# Mutating a nanobody against Streptomyces RimI

Target, the ribosomal protein S18 acetylase RimI (possibly one domain of it): MPLSFETDPAITRELSDGLSSLWADVTNADGAVGFLPPVTPEDIRPDLLNHLAAVDSGRTRMLIGRDETGAVAASAFLALNAHRLKRHWCSVYTVMVHPGAQGKGHGRDLMSAVEKAARDIDGITALRLSCRGGLGLERFYVSCGYHEVGRLPQAIMVSEDDFRDDVTFWLSLT

Starting binder, a 113-residue nanobody: DVQLVESGGGLVQPGGSLRLSCAASESIFSGGLLAWYRQGPGEQRELVAVIYVDDDQDYADSVKGRFTISRDNAKNMVYLLMSNLRPEDTAVYYCNRLYYEPWGQGTQVTVSS

Structure prediction before any mutation:
């Protein structure tokens, strides 16, 4: 039951629908991926189209994991930096594994594929990502070889009375 | 830089139809994500239609079933066929690659009796 990973597959309607459904399902299972539940795929679509536009323009790389039925079950995006002094690292964002496909191995398999994809980008020597603190994601990314390099206290408002840290992680590829 | 020039707008009665055209200065339409947007008076620009690399389409809920995006790669053109037009469709319409800048001048569509 391993996922099949592909970097920058063709941006078809099927892929767009699969990604918006993946993102909505992750959000509705309380995943920390930029929205609060409940959401529909159509609530997600505008933000997804921004991601896809960045891929289409070459500013971002996209990694897609599919299950044995061909359904989109995992994703990650690698944003390249435009600033000439920062082109040696990229940001990993919107890291998702479908709740129905979540087992201990799929999240690590996704992050291994992200690392492999980053190593295939000329000039990239490090990865940055951020996560919402307090959900166990810090420990997960440490287990993937990342280390915490910064923390913005209470920078993510989950509700009027619930604020979480924005925690920044770094992985050297050298 | 790619230049995109919109045309085909005009004044039309409610229930009418228009076909908007978009010409590109380069052959970007065969391999890119292309879109039509609109901006009503005092409003933000909104996405109304997208055509994917496989020529399949997606639409804003407000225009589903009434608008059709298409492209002609041989002519380097993108189109928006608008039918059953309503007064709320009144806007300046823009074509572009999805969320690409800069914008063209747009073409005005006015739906009024």
């Amino acid at each position: 039951m391993p996922l099949s990973f592909e970097t920058d597959p063709a941006i078809t309607r099927e892929l767009s629908d699969g990604l918006s459904s993946l993102w909505a399902d992750v959000t509705n299972a309380d995943g920390a991926v930029g929205f609060l539940p409940p959401v529909t795929p159509e609530d997600i679509r505008p933000d997804l189209l921004n991601h896809l536009a960045a891929v289409d323009s070459g500013r971002t790389r996209m990694l897609i994991g599919r299950d044995e039925t061909g359904a989109v079950a995992a994703s990650a995006f690698l944003a390249l930096n435009a600033h000439r002094l920062k082109r040696h690292w990229c940001s990993v964002y919107t890291v998702m594994v479908h709740p129905g496909a979540q087992g201990k191995g799929h999240g690590r398999d996704l992050m291994s594929a992200v690392e492999k994809a980053a190593r295939d980008i000329d000039g990239i020597t490090a990865l940055r990502l951020s996560c919402r603190g307090g959900l166990g994601l810090e420990r997960f990314y440490v287990s993937c070889g990342y280390h915490e390099v910064g923390r913005l206290p209470q920078a993510i408002m989950v509700s009027e009375d619930d604020f979480r840290d924005d925690v920044t992680f770094w992985l050297s590829l050298t | 830089d790619v230049q995109l020039v919109e045309s085909g707008g005009g004044l039309v009665q409610p229930g009418g139809s228009l076909r908007l055209s978009c010409a590109a200065s380069e052959s970007i339409f065969s391999g890119g994500l292309l879109a039509w947007y609109r901006q009503g008076p005092g409003e933000q620009r909104e996405l109304v239609a997208v055509i994917y690399v496989d020529d399949d389409q997606d639409y804003a809920d407000s225009v589903k079933g009434r608008f059709t995006i298409s492209r002609d790669n041989a002519k380097n053109m993108v189109y928006l066929l608008m039918s059953n037009l309503r007064p709320e469709d009144t806007a300046v319409y823009y074509c572009n690659r999805l969320y690409y800048e800069p914008w063209g001048q747009g073409t005005q569509v006015t739906v009024s009796s």

The site comprised target loop residues A10, I11 and T12 and helical residues R13, S16, D17, R45, L49, N50, L52, A53 and D56. Numbering is sequential along each chain rather than by an antibody scheme. All structures and binding effects here are model predictions, not experimental findings. Each mutant was compared with its parent sequence, the best design up to that point.

## L33→F and Y99→N

Binder L33 (CDR1) lay against target I11, L52 and D56, and binder Y99 (CDR3) against target L49, N50 and A53. Together, these mutations yielded a looser predicted binder. F33 additionally reached target A53, while N99 only hydrogen-bonded to target N50. Losing the ring's nonpolar surface may have outweighed these gains.

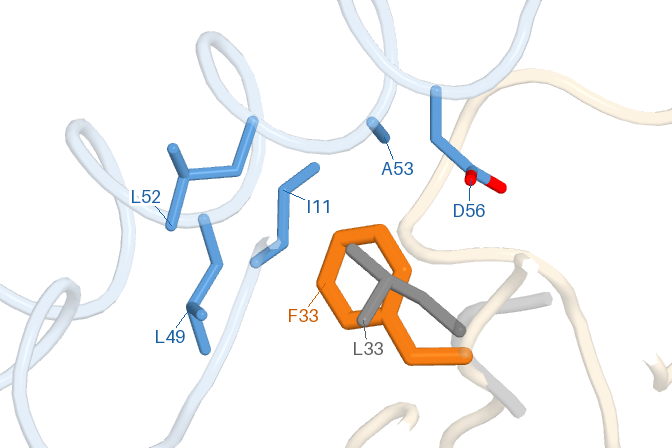
L33→F near target I11, L52, A53 and D56, with the old side chain gray, the new one orange and target residues blue. Throughout, dashed lines are the polar contacts of just the one model drawn; some don't hold up in repeat predictions, and the text doesn't count them.

## L33→Y, Y52→E and D54→S

Alongside the L33 change, CDR2 lost D54, which touched target T12, and Y52, which covered target I11, T12, R13 and S16 and hydrogen-bonded to S16. In our computational screen, these mutations were predicted to weaken binding greatly. No reliable pose emerged. Glutamate was probably a poor substitute for a broad ring.

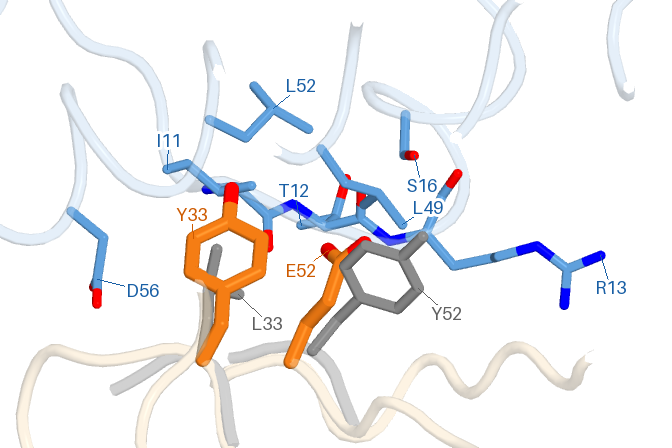
Y52→E and L33→Y laid onto the parent's pose, near target I11, R13, S16 and L52.

## Y52→L and L98→F

Binder Y52 was changed together with L98 (CDR3), which rested on target L49 and A53. Once these mutations were introduced, the predicted interaction weakened sharply. The binder could not be placed confidently. Leucine lacks the hydroxyl that could bond to target S16, though crowding by F98 was also possible.

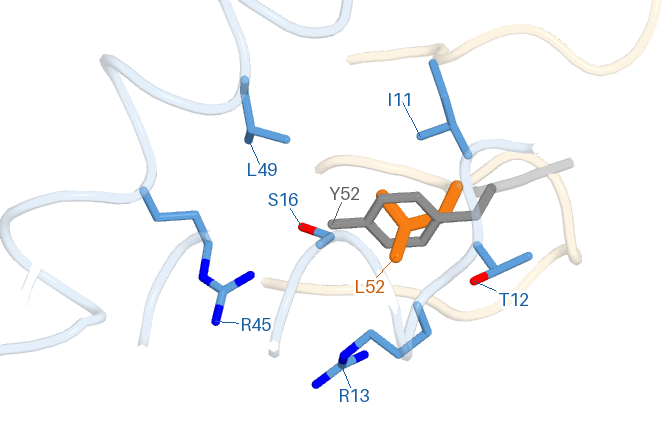
Y52→L near target I11, T12, R13 and S16.

## L33→M and V50→K

Binder L33 sat on target I11, L52 and D56, whereas binder V50 (CDR2) had no consistent target contact. We flagged this mutant as probably far looser than the parent sequence. Its pose was uncertain, so contacts offered no explanation.

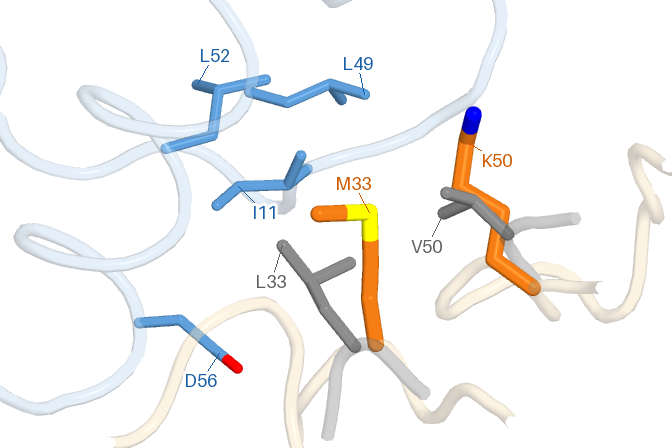
L33→M and V50→K near target I11, L49, L52 and D56.

## Y52→R, D58→Y and Y99→S

Both interface tyrosines were replaced, along with binder D58 (CDR2), which touched target R13 and formed a salt bridge with R45. In silico, affinity declined steeply relative to the parent sequence. No dependable pose was found. Adding positive charge and removing negative charge near target arginines plausibly contributed.

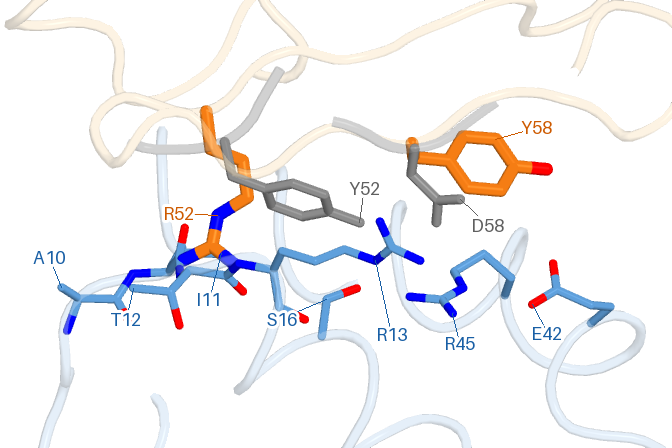
Y52→R and D58→Y laid onto the parent's pose, near target R13, S16 and R45.

## L33→F and D58→E

Binder L33, on target I11, L52 and D56, was enlarged, and the acid bridging to target R45 was lengthened. The pair yielded a looser predicted binder. E58 kept the bridge and F33 again reached target A53, but binder L98 lost target L49 and binder Y99 lost target A53. The larger side chains may have displaced CDR3.

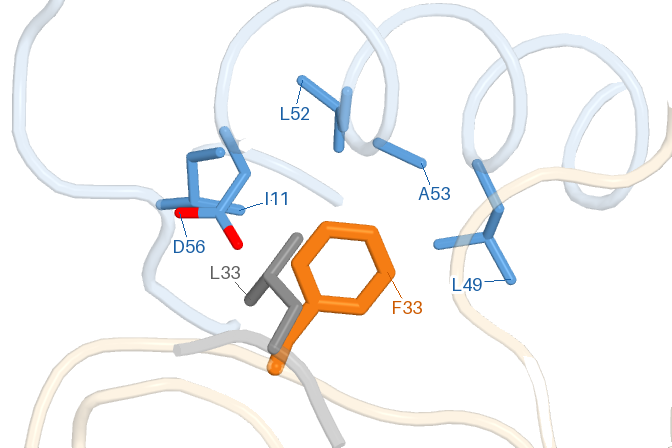
L33→F near target I11, L52, A53 and D56.

## G32→R and V53→T

Binder G32 (CDR1) only grazed target D56. Binder V53 (CDR2) touched target A10 and I11, pairing backbones with I11. Our screen predicted that these mutations would strengthen binding, and the mutant became the parent sequence. R32 hydrogen-bonded to the backbone of target D56. T53 lost A10 but kept the pairing and added a hydrogen bond to I11's backbone, as its hydroxyl would allow. Either new bond could have helped.

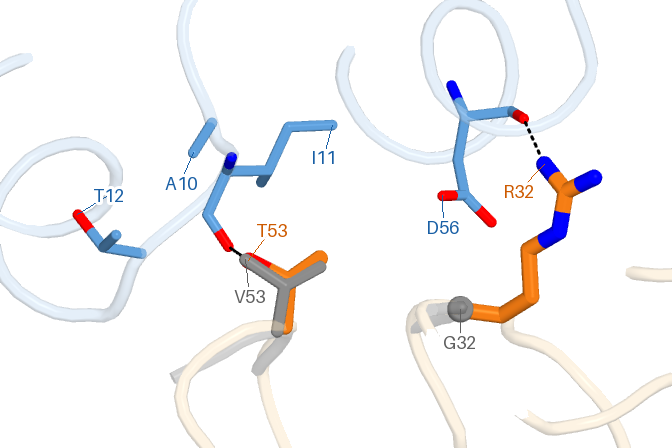
V53→T and G32→R near target A10, I11, T12 and D56.

## Y52→N, D58→S and Y99→P

In the new parent, binder Y52 also reached target L49, D58 still bridged to target R45, and Y99 covered target L49, N50 and A53. With these mutations introduced, the predicted interaction weakened drastically. The model settled on no pose, probably because smaller residues had replaced both rings and the acid at once.

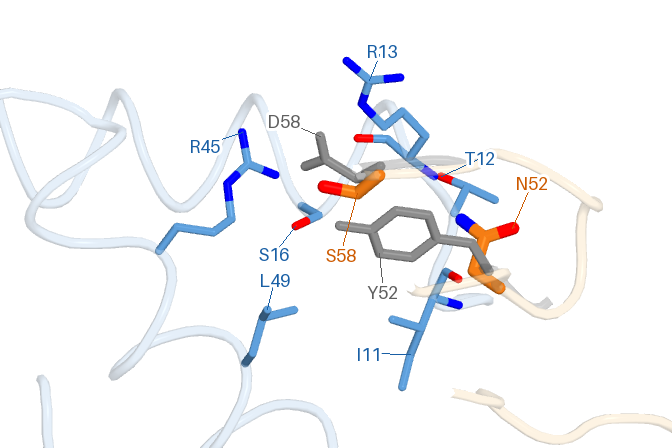
Y52→N and D58→S laid onto the parent's pose, near target R13, S16, R45 and L49.

## R97→K and Y99→Q

Binder R97 (CDR3) formed a salt bridge with target D56, and binder Y99 lay along the same helix. This mutant was flagged as probably looser than its parent. K97 merely brushed target A53, and Q99 brushed target A53 and R59. Binder R32 took over the salt bridge, which pointed tentatively to lost ring packing as the cost.

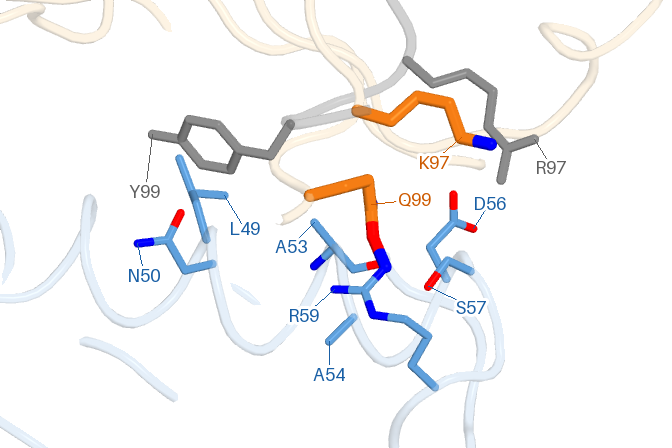
Y99→Q and R97→K near target L49, N50, A53, D56 and R59.

## L33→V and D56→N

Binder L33 touched target I11, L52 and D56, with a backbone hydrogen bond to the last. The binder's own D56 (CDR2) rested on target R13. In silico, affinity improved over the parent, and both mutations were carried forward. V33 kept only I11, and N56 stayed on R13. Binder L98 shifted from target L49 to L52, and binder R32 gained a salt bridge with target D56. These adjustments may have compensated for the smaller valine.

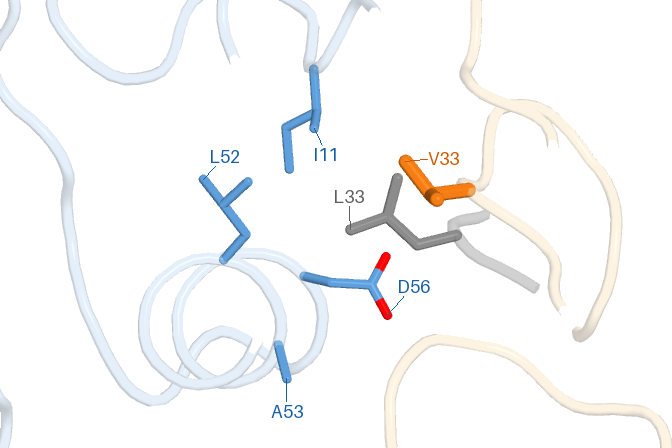
L33→V near target I11, L52, A53 and D56.

## D54→E, D58→I and Y99→D

Binder D54 touched target T12, D58 bridged to target R45 while lying near the like-charged D17, and Y99 covered target L49, N50 and A53. These mutations yielded a far looser predicted binder. No convincing pose remained. Removing the bridge and putting a charge against a largely nonpolar patch were plausible causes.

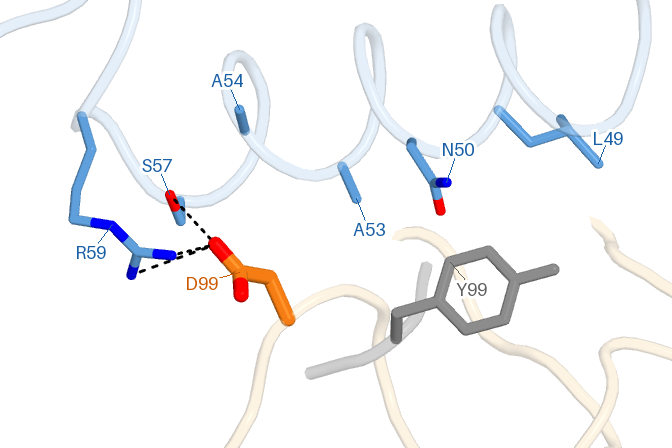
Y99→D near target L49, N50 and A53.

## V33→K, L98→V and Y99→F

Binder V33 touched target I11, L98 touched target L52 and A53, and Y99 lay beside it. In our screen, this combination was predicted to weaken binding severely. The placement was unreliable. Lysine may have been ill-suited to the hydrophobic surface around target I11, although its effect was not isolated.

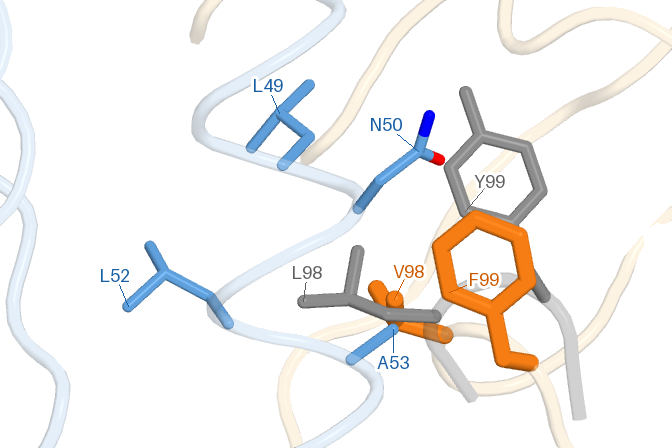
Y99→F and L98→V near target L49, N50, L52 and A53.

## V33→L, Q57→S and Y100→A

Binder V33 contacted only target I11, binder Q57 (CDR2) hydrogen-bonded through its backbone to target R13, and binder Y100 (CDR3) had no stable contact. Once these mutations were introduced, the predicted interaction strengthened, making this the parent sequence. L33 regained target L52 and D56, binder L98 regained target L49, S57 kept the backbone bond, and A100 stayed clear. Binder R32 and R97 both lost their salt bridges to target D56. Fuller packing may have mattered more, though no single mutation could be credited.

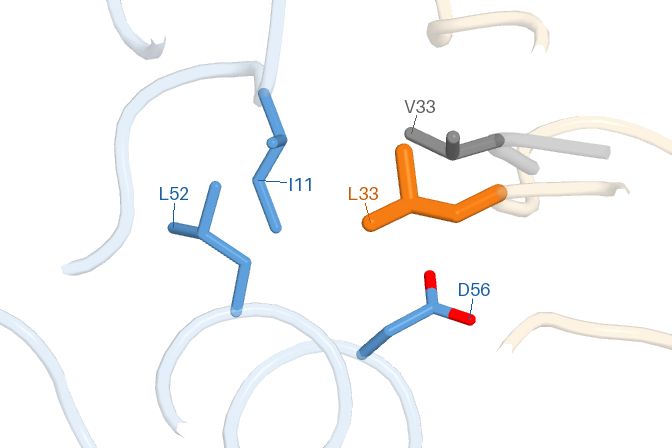
V33→L near target I11, L52 and D56.

## R32→W and Y99→F

Binder R32 lay against target D56 and hydrogen-bonded to its backbone, while Y99 held its usual patch. We flagged the pair as probably looser than the parent. F99 preserved tyrosine's contacts, but W32 scarcely reached target D56. Although binder R97 recovered its salt bridge, losing R32's hydrogen bond seemed the likelier cause.

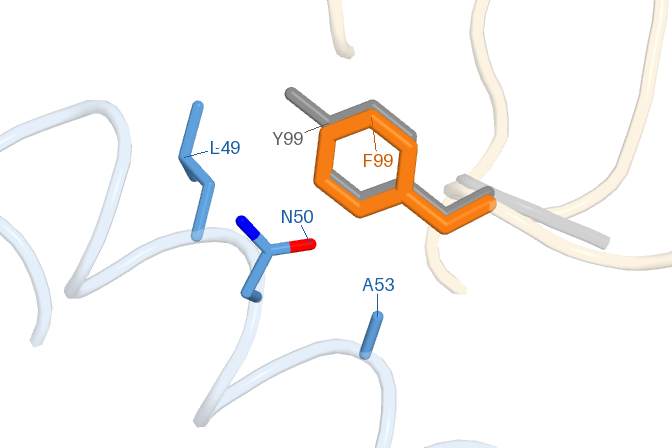
Y99→F near target L49, N50 and A53.

## D58→W and Y99→L

Binder D58 now bridged to both target R13 and R45, and Y99 covered target L49, N50 and A53. In silico, this mutant's affinity declined relative to the parent. W58 hydrogen-bonded to target E42 and lay against R45 and L49, while L99 no longer reached L49. The new contacts apparently did not repay the lost salt bridges and ring packing.

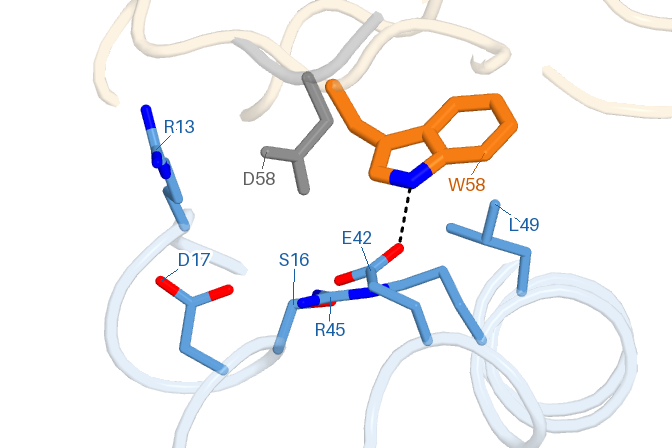
D58→W near target R13, E42, R45 and L49.

## S57→R and D58→S

Binder S57 made a backbone hydrogen bond to target R13, next to D58's salt bridges. These mutations yielded a looser predicted binder. R57 kept the backbone bond, but S58 made no lasting contact. Trading negative for positive charge near target R13 and R45 was the probable reason.

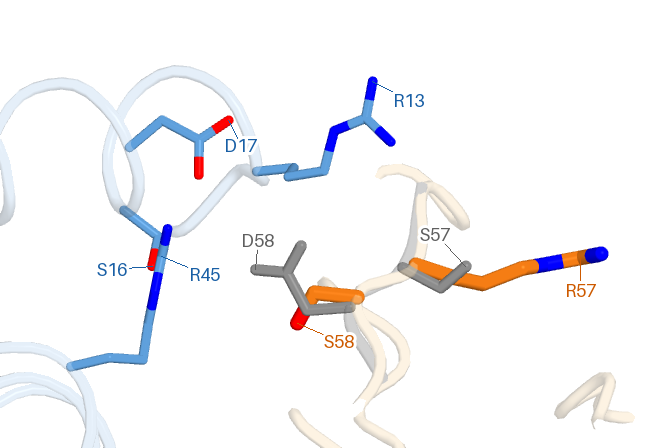
D58→S and S57→R near target R13, S16, D17 and R45.

## What the predictions favored

The best design carried G32→R, V53→T, D56→N, Q57→S and Y100→A, with L33 restored. It had a confidently modelled interface and was predicted to bind far better than the start.

Final sequence: DVQLVESGGGLVQPGGSLRLSCAASESIFSGRLLAWYRQGPGEQRELVAVIYTDDNSDYADSVKGRFTISRDNAKNMVYLLMSNLRPEDTAVYYCNRLYAEPWGQGTQVTVSS

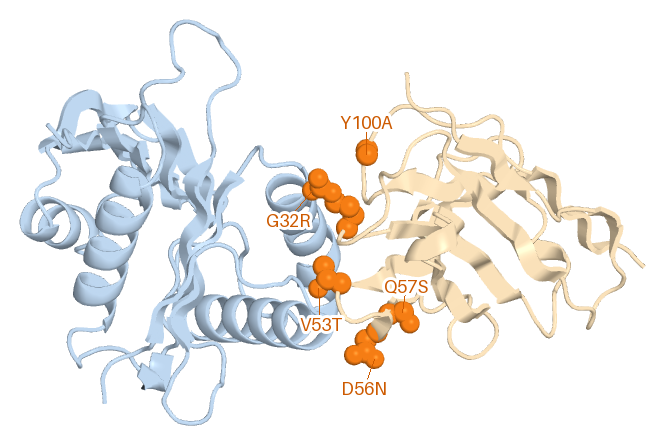
The whole final complex, with the target pale blue, the binder pale orange and side chains that differ from the start as orange spheres.

The predictions favored a CDR2 fitted against target residues I11 to S16. Binder Y52 supplied a broad ring and a hydrogen bond to S16, T53 bonded to I11's backbone, and D54, N56 and S57 lined T12 and R13. A short acid at binder position 58 suited target R13 and R45.

Along the helix bearing target L49 to D56, they favored arginine at binder position 32, an aliphatic side chain at 33 (leucine, or valine), leucine at 98 and tyrosine at 99. A salt bridge to target D56 appeared dispensable.

The predictions argued against aromatic or charged residues at binder position 33 and against replacing binder Y52, D58, L98 or Y99. Every such mutant fared worse than its parent, but each carried other mutations too, so these preferences remain inferences.